The surface this nanobody covers on its target, a DUF2384 domain-containing protein, is built from helices and loops. It mixes oily phenylalanines and leucines with charged side chains and exposed backbone.

Target sequence: MNGQSISDQTWAGVRAEFTLPSLELVRRRLSELMEDPEPVIRQLVRVFIDDGTFCPGFQFLSGGQLHPTVTGLFRRAMELDIPHNYFTTWMVTPSRDLAGSRPVDRLKTNPAPLHRALESFRWR

Starting nanobody: QVQLQESGGGLVQPGGSLRLSCAASGYSISRYSMNWVRQAPGEGREWVSGIDGDSGTTYYADSVKGRFTIARDNVKNTLYLLMDSLKSDDTAVYYCARMLFFSRLLDLYDYWGQGTQVTVSS

Structure prediction before any mutation:
């Protein structure tokens, strides 16, 4: 469930920087890359915009694998009952808990600070 | 097996031009997003330009807009970077990199070429 409306400007920004392919496109492309894409599909970060389901581009490695830090953060977000769309918003929003960095800009670093910031995220 | 091989670098005077190539094998470049990234001596990596596989949309860093052109030749399975009006600040090793979907995040790139040196010096 979305707890609040998220602006069209937010989604336009995600689309411009990372792309925002539909789940249908992602499923098709993963099926071209691997014999059984379902384990990857089950772990996809998703956002829901109007009646469509989309997968933010910041999670994909070039070979079709998912970035393990993103997948780990998303799994934890679901355990915390953070709505799907707010998780992606958190990923692309500067955070004081990260000294003004966005979570998406810290994916190369030690993931522990990202997990602490996620635990502190107040989306209600 | 996916392989990327850059070529076309060299020494050029300021104001000069070069065309870099990235020959891809093991996949069709028309199905993927492709990027150019550069690394100057003693600096971190800098995204330069990209072309989205699905839309064909091209993207450029502000520092190269109007001077560089990314293009691809699906018959030769080759990515190009056409560099005009070269400046000393463009001196770097240039890499091509493949992505499933376009992204400006260098952290997401897993397939890289070996790089080609561009040196702009008078």
């Amino acid at each position: 469930m979305n707890g609040q409306s998220i602006s069209d400007q937010t989604w336009a920004g995600v689309r411009a920087e990372f792309t925002l392919p539909s789940l249908e496109l992602v499923r098709r492309r993963l099926s071209e890359l691997m014999e059984d894409p379902e384990p990857v599909i089950r772990q996809l970060v998703r956002v829901f915009i109007d009646d469509g389901t989309f997968c933010p581009g910041f999670q994909f490695l070039s070979g079709g694998q998912l970035h393990p830090t993103v997948t780990g953060l998303f799994r934890r977000a679901m355990e915390l009952d953070i709505p799907h769309n707010y998780f992606t918003t958190w990923m692309v929003t500067p955070s004081r808990d990260l000294a003004g960095s966005r979570p998406v800009d810290r994916l190369k670093t030690n993931p522990a600070p990202l997990h602490r910031a996620l635990e502190s995220f107040r989306w209600r | 097996q996916v392989q990327l091989q850059e070529s076309g670098g060299g020494l050029v005077q300021p104001g000069g031009s070069l065309r870099l190539s990235c020959a891809a094998s093991g996949y069709s470049i028309s199905r993927y997003s492709m990027n150019w990234v550069r690394q100057a001596p003693g600096e971190g990596r800098e995204w330069v330009s990209g072309i989205d596989g699905d839309s064909g949309t091209t993207y450029y860093a502000d520092s190269v807009k109007g001077r560089f052109t990314i293009a691809r030749d699906n018959v030769k399975n080759t990515l190009y970077l056409l560099m005009d009006s070269l400046k000393s600040d463009d001196t770097a090793v240039y890499y091509c990199a493949r992505m499933l979907f376009f992204s400006r995040l260098l952290d997401l790139y897993d397939y890289w070429g070996q790089g080609t040196q561009v040196t702009v010096s008078s």

Residues are numbered sequentially along each chain, not by an antibody scheme. Every structure and change in binding here is computed rather than measured. Each mutant is compared with the best design so far, called the parent sequence.

## Tyr32Trp and Arg98Gln

Is the mutant with Tyr32Trp and Arg98Gln better, worse or the same at binding? About the same, by prediction, so neither swap is kept. In CDR1, tryptophan rests against the target's Leu33, which tyrosine only grazes. In CDR3, Gln98 brushes the target's Ser62. Neighbouring residues gain contacts, but the binder's Leu105 leaves the target's Phe58, so gains and losses may cancel.

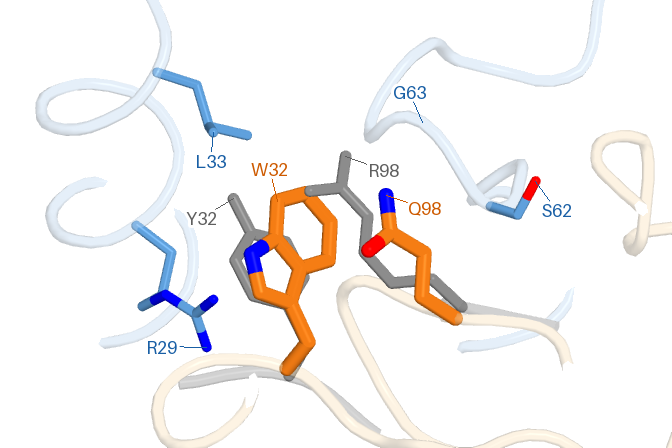
Tyr32Trp and Arg98Gln near target Arg29, Leu33 and Ser62, with old side chains gray, new ones orange and target residues blue. In every panel, a dashed line is a polar contact in that particular model; some don't hold up in repeat predictions, and the text doesn't count them.

## Arg98Met and Phe102Leu

Is pairing Arg98Met with Phe102Leu bad news? Yes, predicted binding suffers badly, and the mutant has no reliable placement. Arg98 makes no steady target contact, whereas Phe102 lies against the target's Glu17 and Thr19 and hydrogen-bonds to Thr19 through its backbone. Losing the ring is a plausible cause, but the swaps cannot be separated.

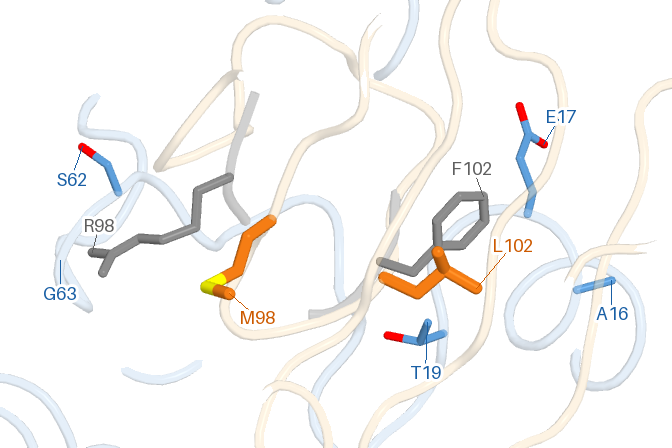
Arg98Met and Phe102Leu with target Glu17, Thr19 and Ser62.

## Asp110Gly

Is binding preserved, improved or reduced following Asp110Gly? Sharply reduced, in the prediction. Asp110, late in CDR3, leans on the target's Ser62, and with glycine no convincing complex emerges. Glycine removes the side chain and frees the backbone, which may unsettle the loop in this parent sequence.

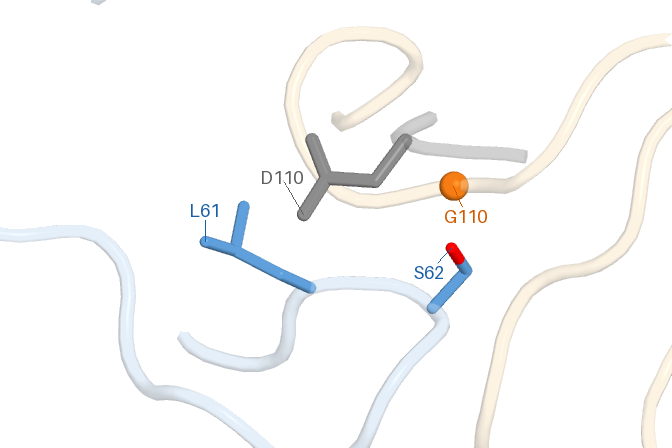
Asp110Gly laid onto the parent's pose, beside target Leu61 and Ser62.

## Arg104Asn

Is the Arg104Asn mutant a weaker or stronger partner? Much weaker, the prediction suggests. Arg104 in CDR3 lies along the target's Glu17, and their backbones share a hydrogen bond. With asparagine, the binding arrangement becomes uncertain. A long, positive side chain probably suits this acidic neighbour better than a short, neutral one.

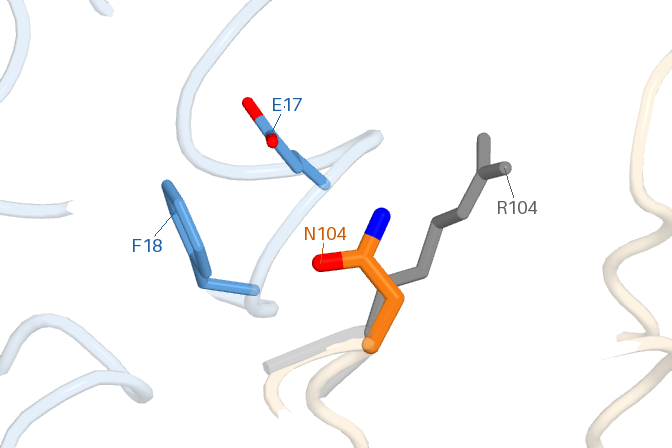
Arg104Asn beside target Glu17 and Phe18.

## Phe101Asn

Is Phe101Asn likely to reinforce the interaction? No, it is predicted to undermine it severely. Phe101 in CDR3 nestles among the target's Pro21, Leu25, Val26, Arg29 and Phe60. A small polar amide presumably cannot fill this largely oily site, and the mutant finds no dependable fit.

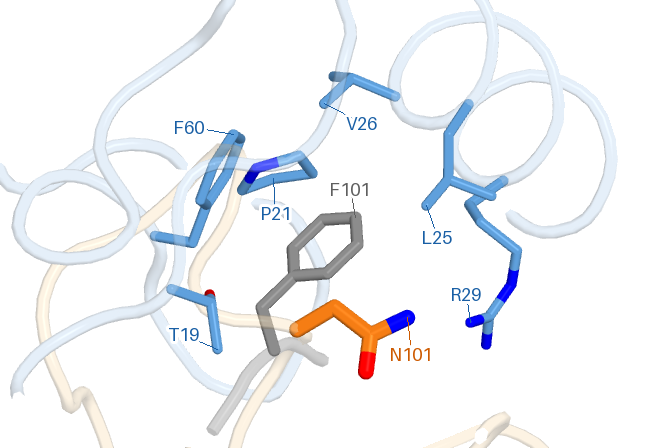
Phe101Asn laid onto the parent's pose, among target Pro21, Leu25, Val26, Arg29 and Phe60.

## Asp110Pro

Does Asp110Pro raise binding? It doesn't; predicted binding falls steeply, leaving no trustworthy pose. Proline replaces the aspartate that meets the target's Ser62 with a ring that restricts the backbone. Flexible glycine also fares poorly in this parent, so stiffness alone is an unlikely explanation.

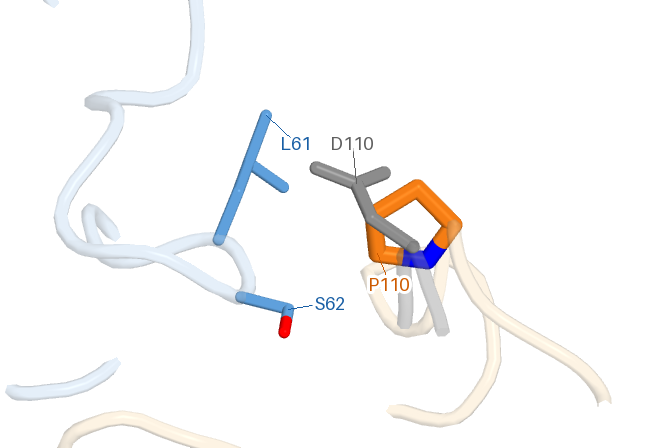
Asp110Pro beside target Leu61 and Ser62.

## Leu105Pro

Is the Leu105Pro mutant better than the parent sequence, worse or the same? Far worse, as computed. Leu105 in CDR3 covers a hydrophobic patch formed by the target's Phe18, Phe58 and Val104. The mutant cannot be placed with confidence, perhaps because proline lacks leucine's reach and may also bend the loop.

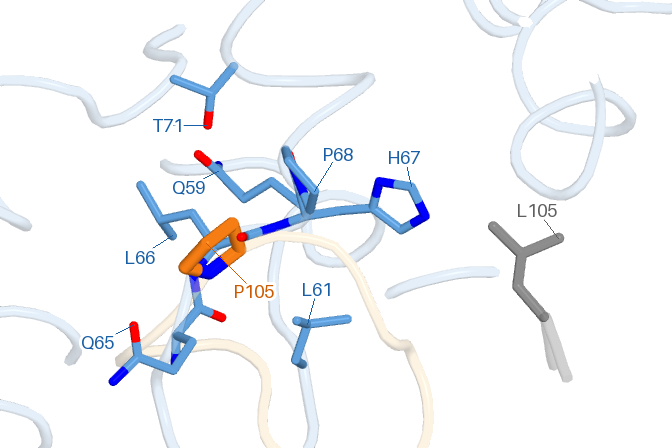
Leu105Pro laid onto the parent's pose, with target Gln59, Leu61 and His67.

## Met99Ala

Does Met99Ala spell trouble? No, predicted binding rises, and the swap joins the parent sequence. Neither side chain at this CDR3 position steadily touches the target. However, the binder's Leu100 gains contact with the target's Phe60, while its Phe102 loses the hydrogen bond to the target's Thr19. Trimming methionine may let the loop settle differently.

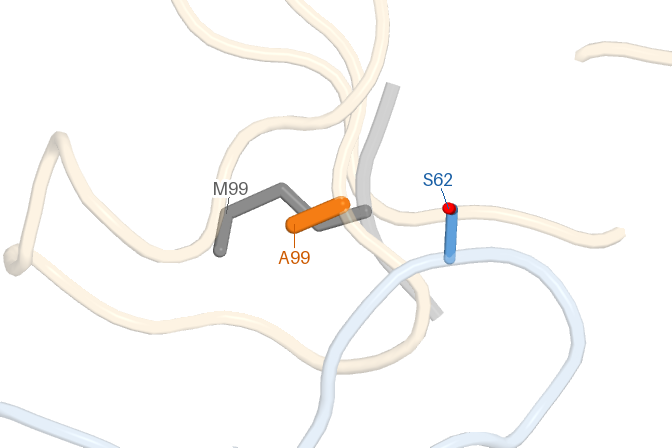
Met99Ala near target Ser62.

## Ser103Ile

Does Ser103Ile preserve, improve or reduce binding? It greatly reduces predicted binding. Ser103 in CDR3 sits against the target's Phe18, where an oily group might seem welcome. Yet isoleucine yields no clear binding pose, suggesting that its branched bulk does not fit.

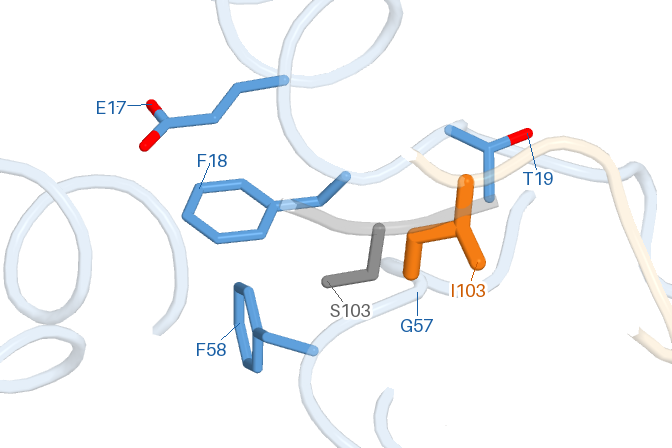
Ser103Ile with target Glu17, Phe18 and Phe58.

## Leu105Ala

Does Leu105Ala make a weaker or stronger partner? A far weaker one, as modelled. Where leucine reaches the target's Phe18, Phe58 and Val104, alanine only skims Phe18. A salt bridge from the binder's Asp107 to the target's Lys108 also disappears. Together with the proline result, this suggests the patch needs a sizeable hydrophobic side chain.

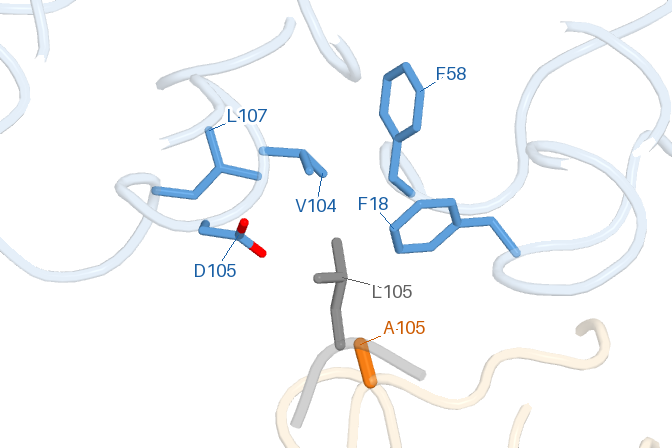
Leu105Ala with target Phe18, Phe58 and Val104.

## Leu108Asn

Is the interaction likely to be reinforced by Leu108Asn? Yes, that is the prediction, and the swap is carried forward. Leucine at this CDR3 position rests on the target's Phe58. Asparagine keeps that contact and adds hydrogen bonds to the target's backbone at Phe58 and Phe60. Leucine's side chain cannot make such bonds, which probably explains the gain.

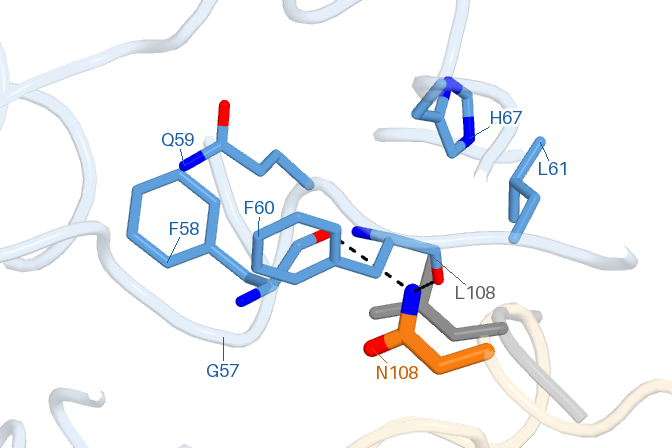
Leu108Asn beside target Phe58, Gln59 and Phe60.

## Phe101Leu

Does Phe101Leu strengthen binding? It doesn't; computed binding drops heavily, with no credible pose. Leucine is hydrophobic too, but smaller and not flat. The site between the target's Pro21, Leu25, Val26, Arg29 and Phe60 seems to need the ring's size and shape as well as its oiliness.

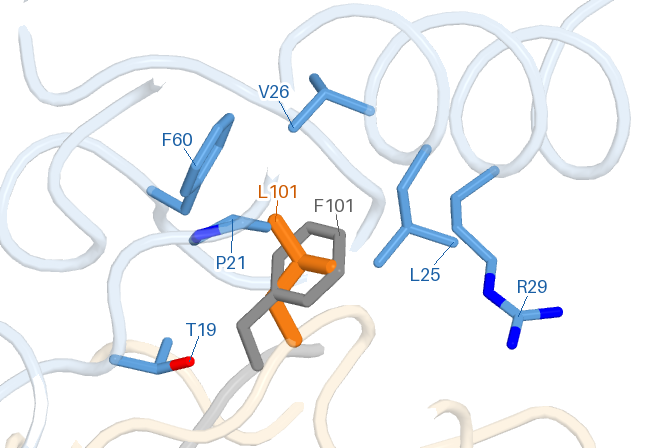
Phe101Leu among target Pro21, Leu25, Val26, Arg29 and Phe60.

## Ser103Arg

Does the Ser103Arg mutant bind better, worse or the same? Much worse, by prediction. Arginine could in principle pair with the target's nearby Glu17, but no well-defined complex results. As with isoleucine, the space serine occupies beside the target's Phe18 may be too tight.

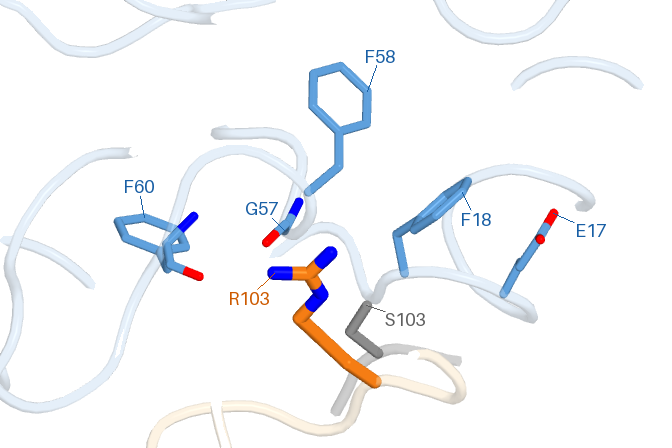
Ser103Arg with target Glu17, Phe18 and Phe58.

## Arg104Thr

Is Arg104Thr bad news for binding? Yes, predicted binding suffers. Threonine keeps both the backbone hydrogen bond and the packing with the target's Glu17, so the contacts do not explain the loss. Like asparagine, it lacks arginine's length and charge, either of which may matter.

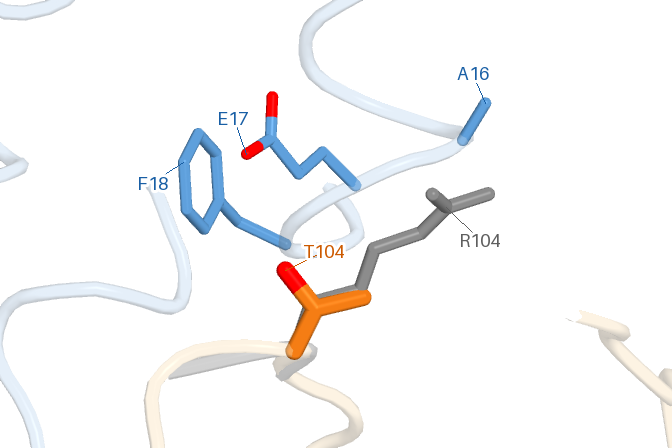
Arg104Thr beside target Ala16, Glu17 and Phe18.

## Met34Ser and Asp110Gly

Is binding preserved, improved or reduced following Met34Ser with Asp110Gly? Improved, in the prediction, and both swaps enter the parent sequence. Position 34 in CDR1 has no steady target contact before or after. Gly110 only brushes the target's Ser62, while the binder's Arg98 now hydrogen-bonds with that serine's side chain and backbone. The binder's Asp107 loses its salt bridge to the target's Lys108.

Removing aspartate may free Arg98 to reach the target. Yet Asp110Gly alone does badly in the starting design, so its effect seems to depend on Met34Ser, the swaps already kept, or both. Neither new swap can take sole credit.

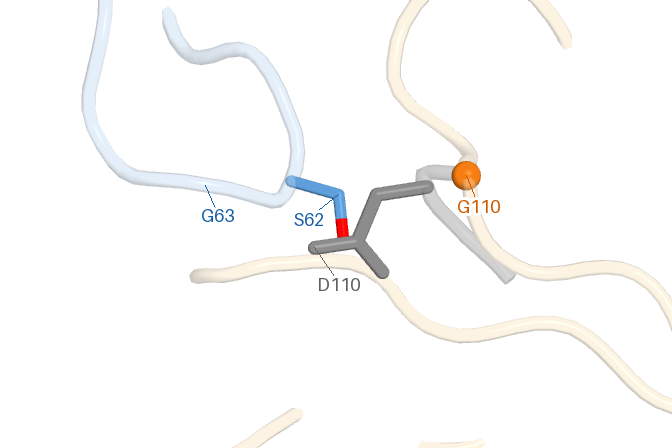
Asp110Gly beside target Ser62 and Gly63.

## Ser103Tyr

Is the Ser103Tyr mutant a weaker or stronger partner? Far weaker, it appears from the prediction, and its placement is uncertain. In this parent, serine only lightly touches the target's Glu17 and Phe18. With branched, charged and aromatic replacements all faring poorly, its value probably lies in being small.

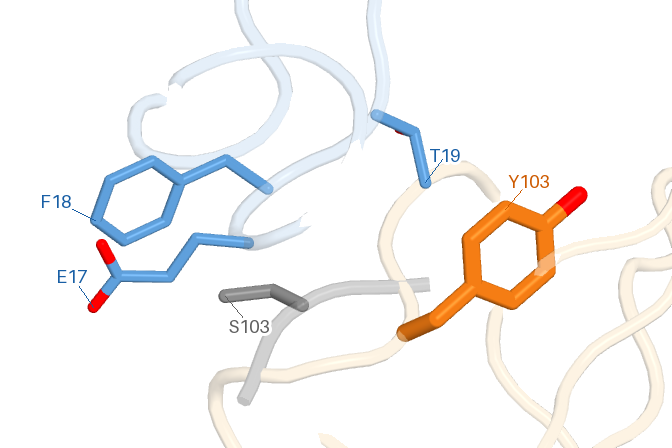
Ser103Tyr beside target Glu17, Phe18 and Thr19.

## Phe101Gln

Is Phe101Gln likely to reinforce binding? No, it is expected to weaken it drastically, and no reliable pose remains. Glutamine is longer than asparagine but still polar, and it apparently cannot replace the ring against the target's Pro21, Leu25, Val26, Arg29 and Phe60.

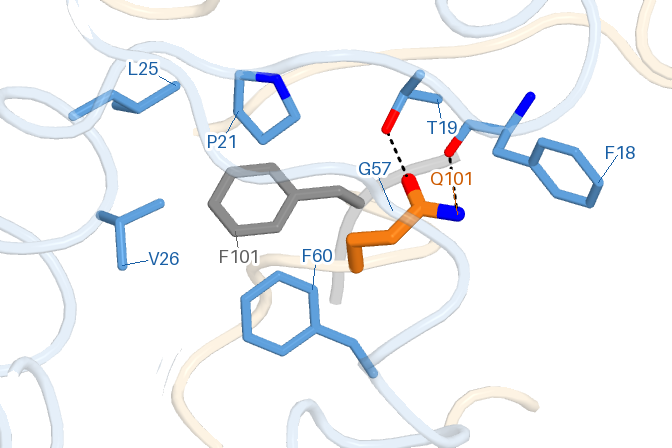
Phe101Gln among target Pro21, Leu25, Val26 and Phe60.

## What this target wants

The best design carries Met34Ser, Met99Ala, Leu108Asn and Asp110Gly. It is predicted to bind far better than the starting nanobody, with a confidently modelled interface.

Final sequence: QVQLQESGGGLVQPGGSLRLSCAASGYSISRYSSNWVRQAPGEGREWVSGIDGDSGTTYYADSVKGRFTIARDNVKNTLYLLMDSLKSDDTAVYYCARALFFSRLLDNYGYWGQGTQVTVSS

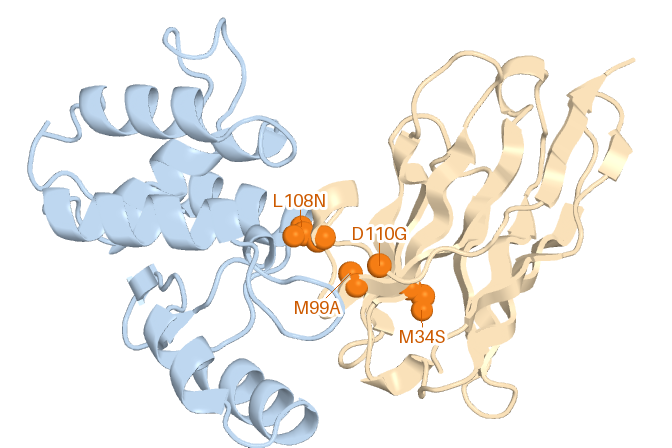
The final complex, with the target pale blue, the binder pale orange and side chains that differ from the start as orange spheres.

The predictions favor an interface carried mainly by CDR3. They call for an aromatic Phe101 in the target's oily site around Leu25 and Phe60, a substantial hydrophobic Leu105 against its Phe18, and a long, positive Arg104 beside its Glu17. The binder's Phe102 also looks worth keeping, though it is never changed alone. Its Leu100 packs against the target's Leu33 and Phe60, and its Arg31 forms a salt bridge with the target's Glu32, but neither is tested.

Along the target's stretch from Phe58 to Ser62, the predictions favor hydrogen-bonding partners, supplied by the binder's Asn108 and Arg98. In the binder they also prefer alanine to methionine at 99, and favor Gly110 only in the company of Ser34 and the other retained swaps. They argue against bulk at 103, smaller or polar replacements at 101, short neutral side chains at 104, alanine or proline at 105, and proline at 110.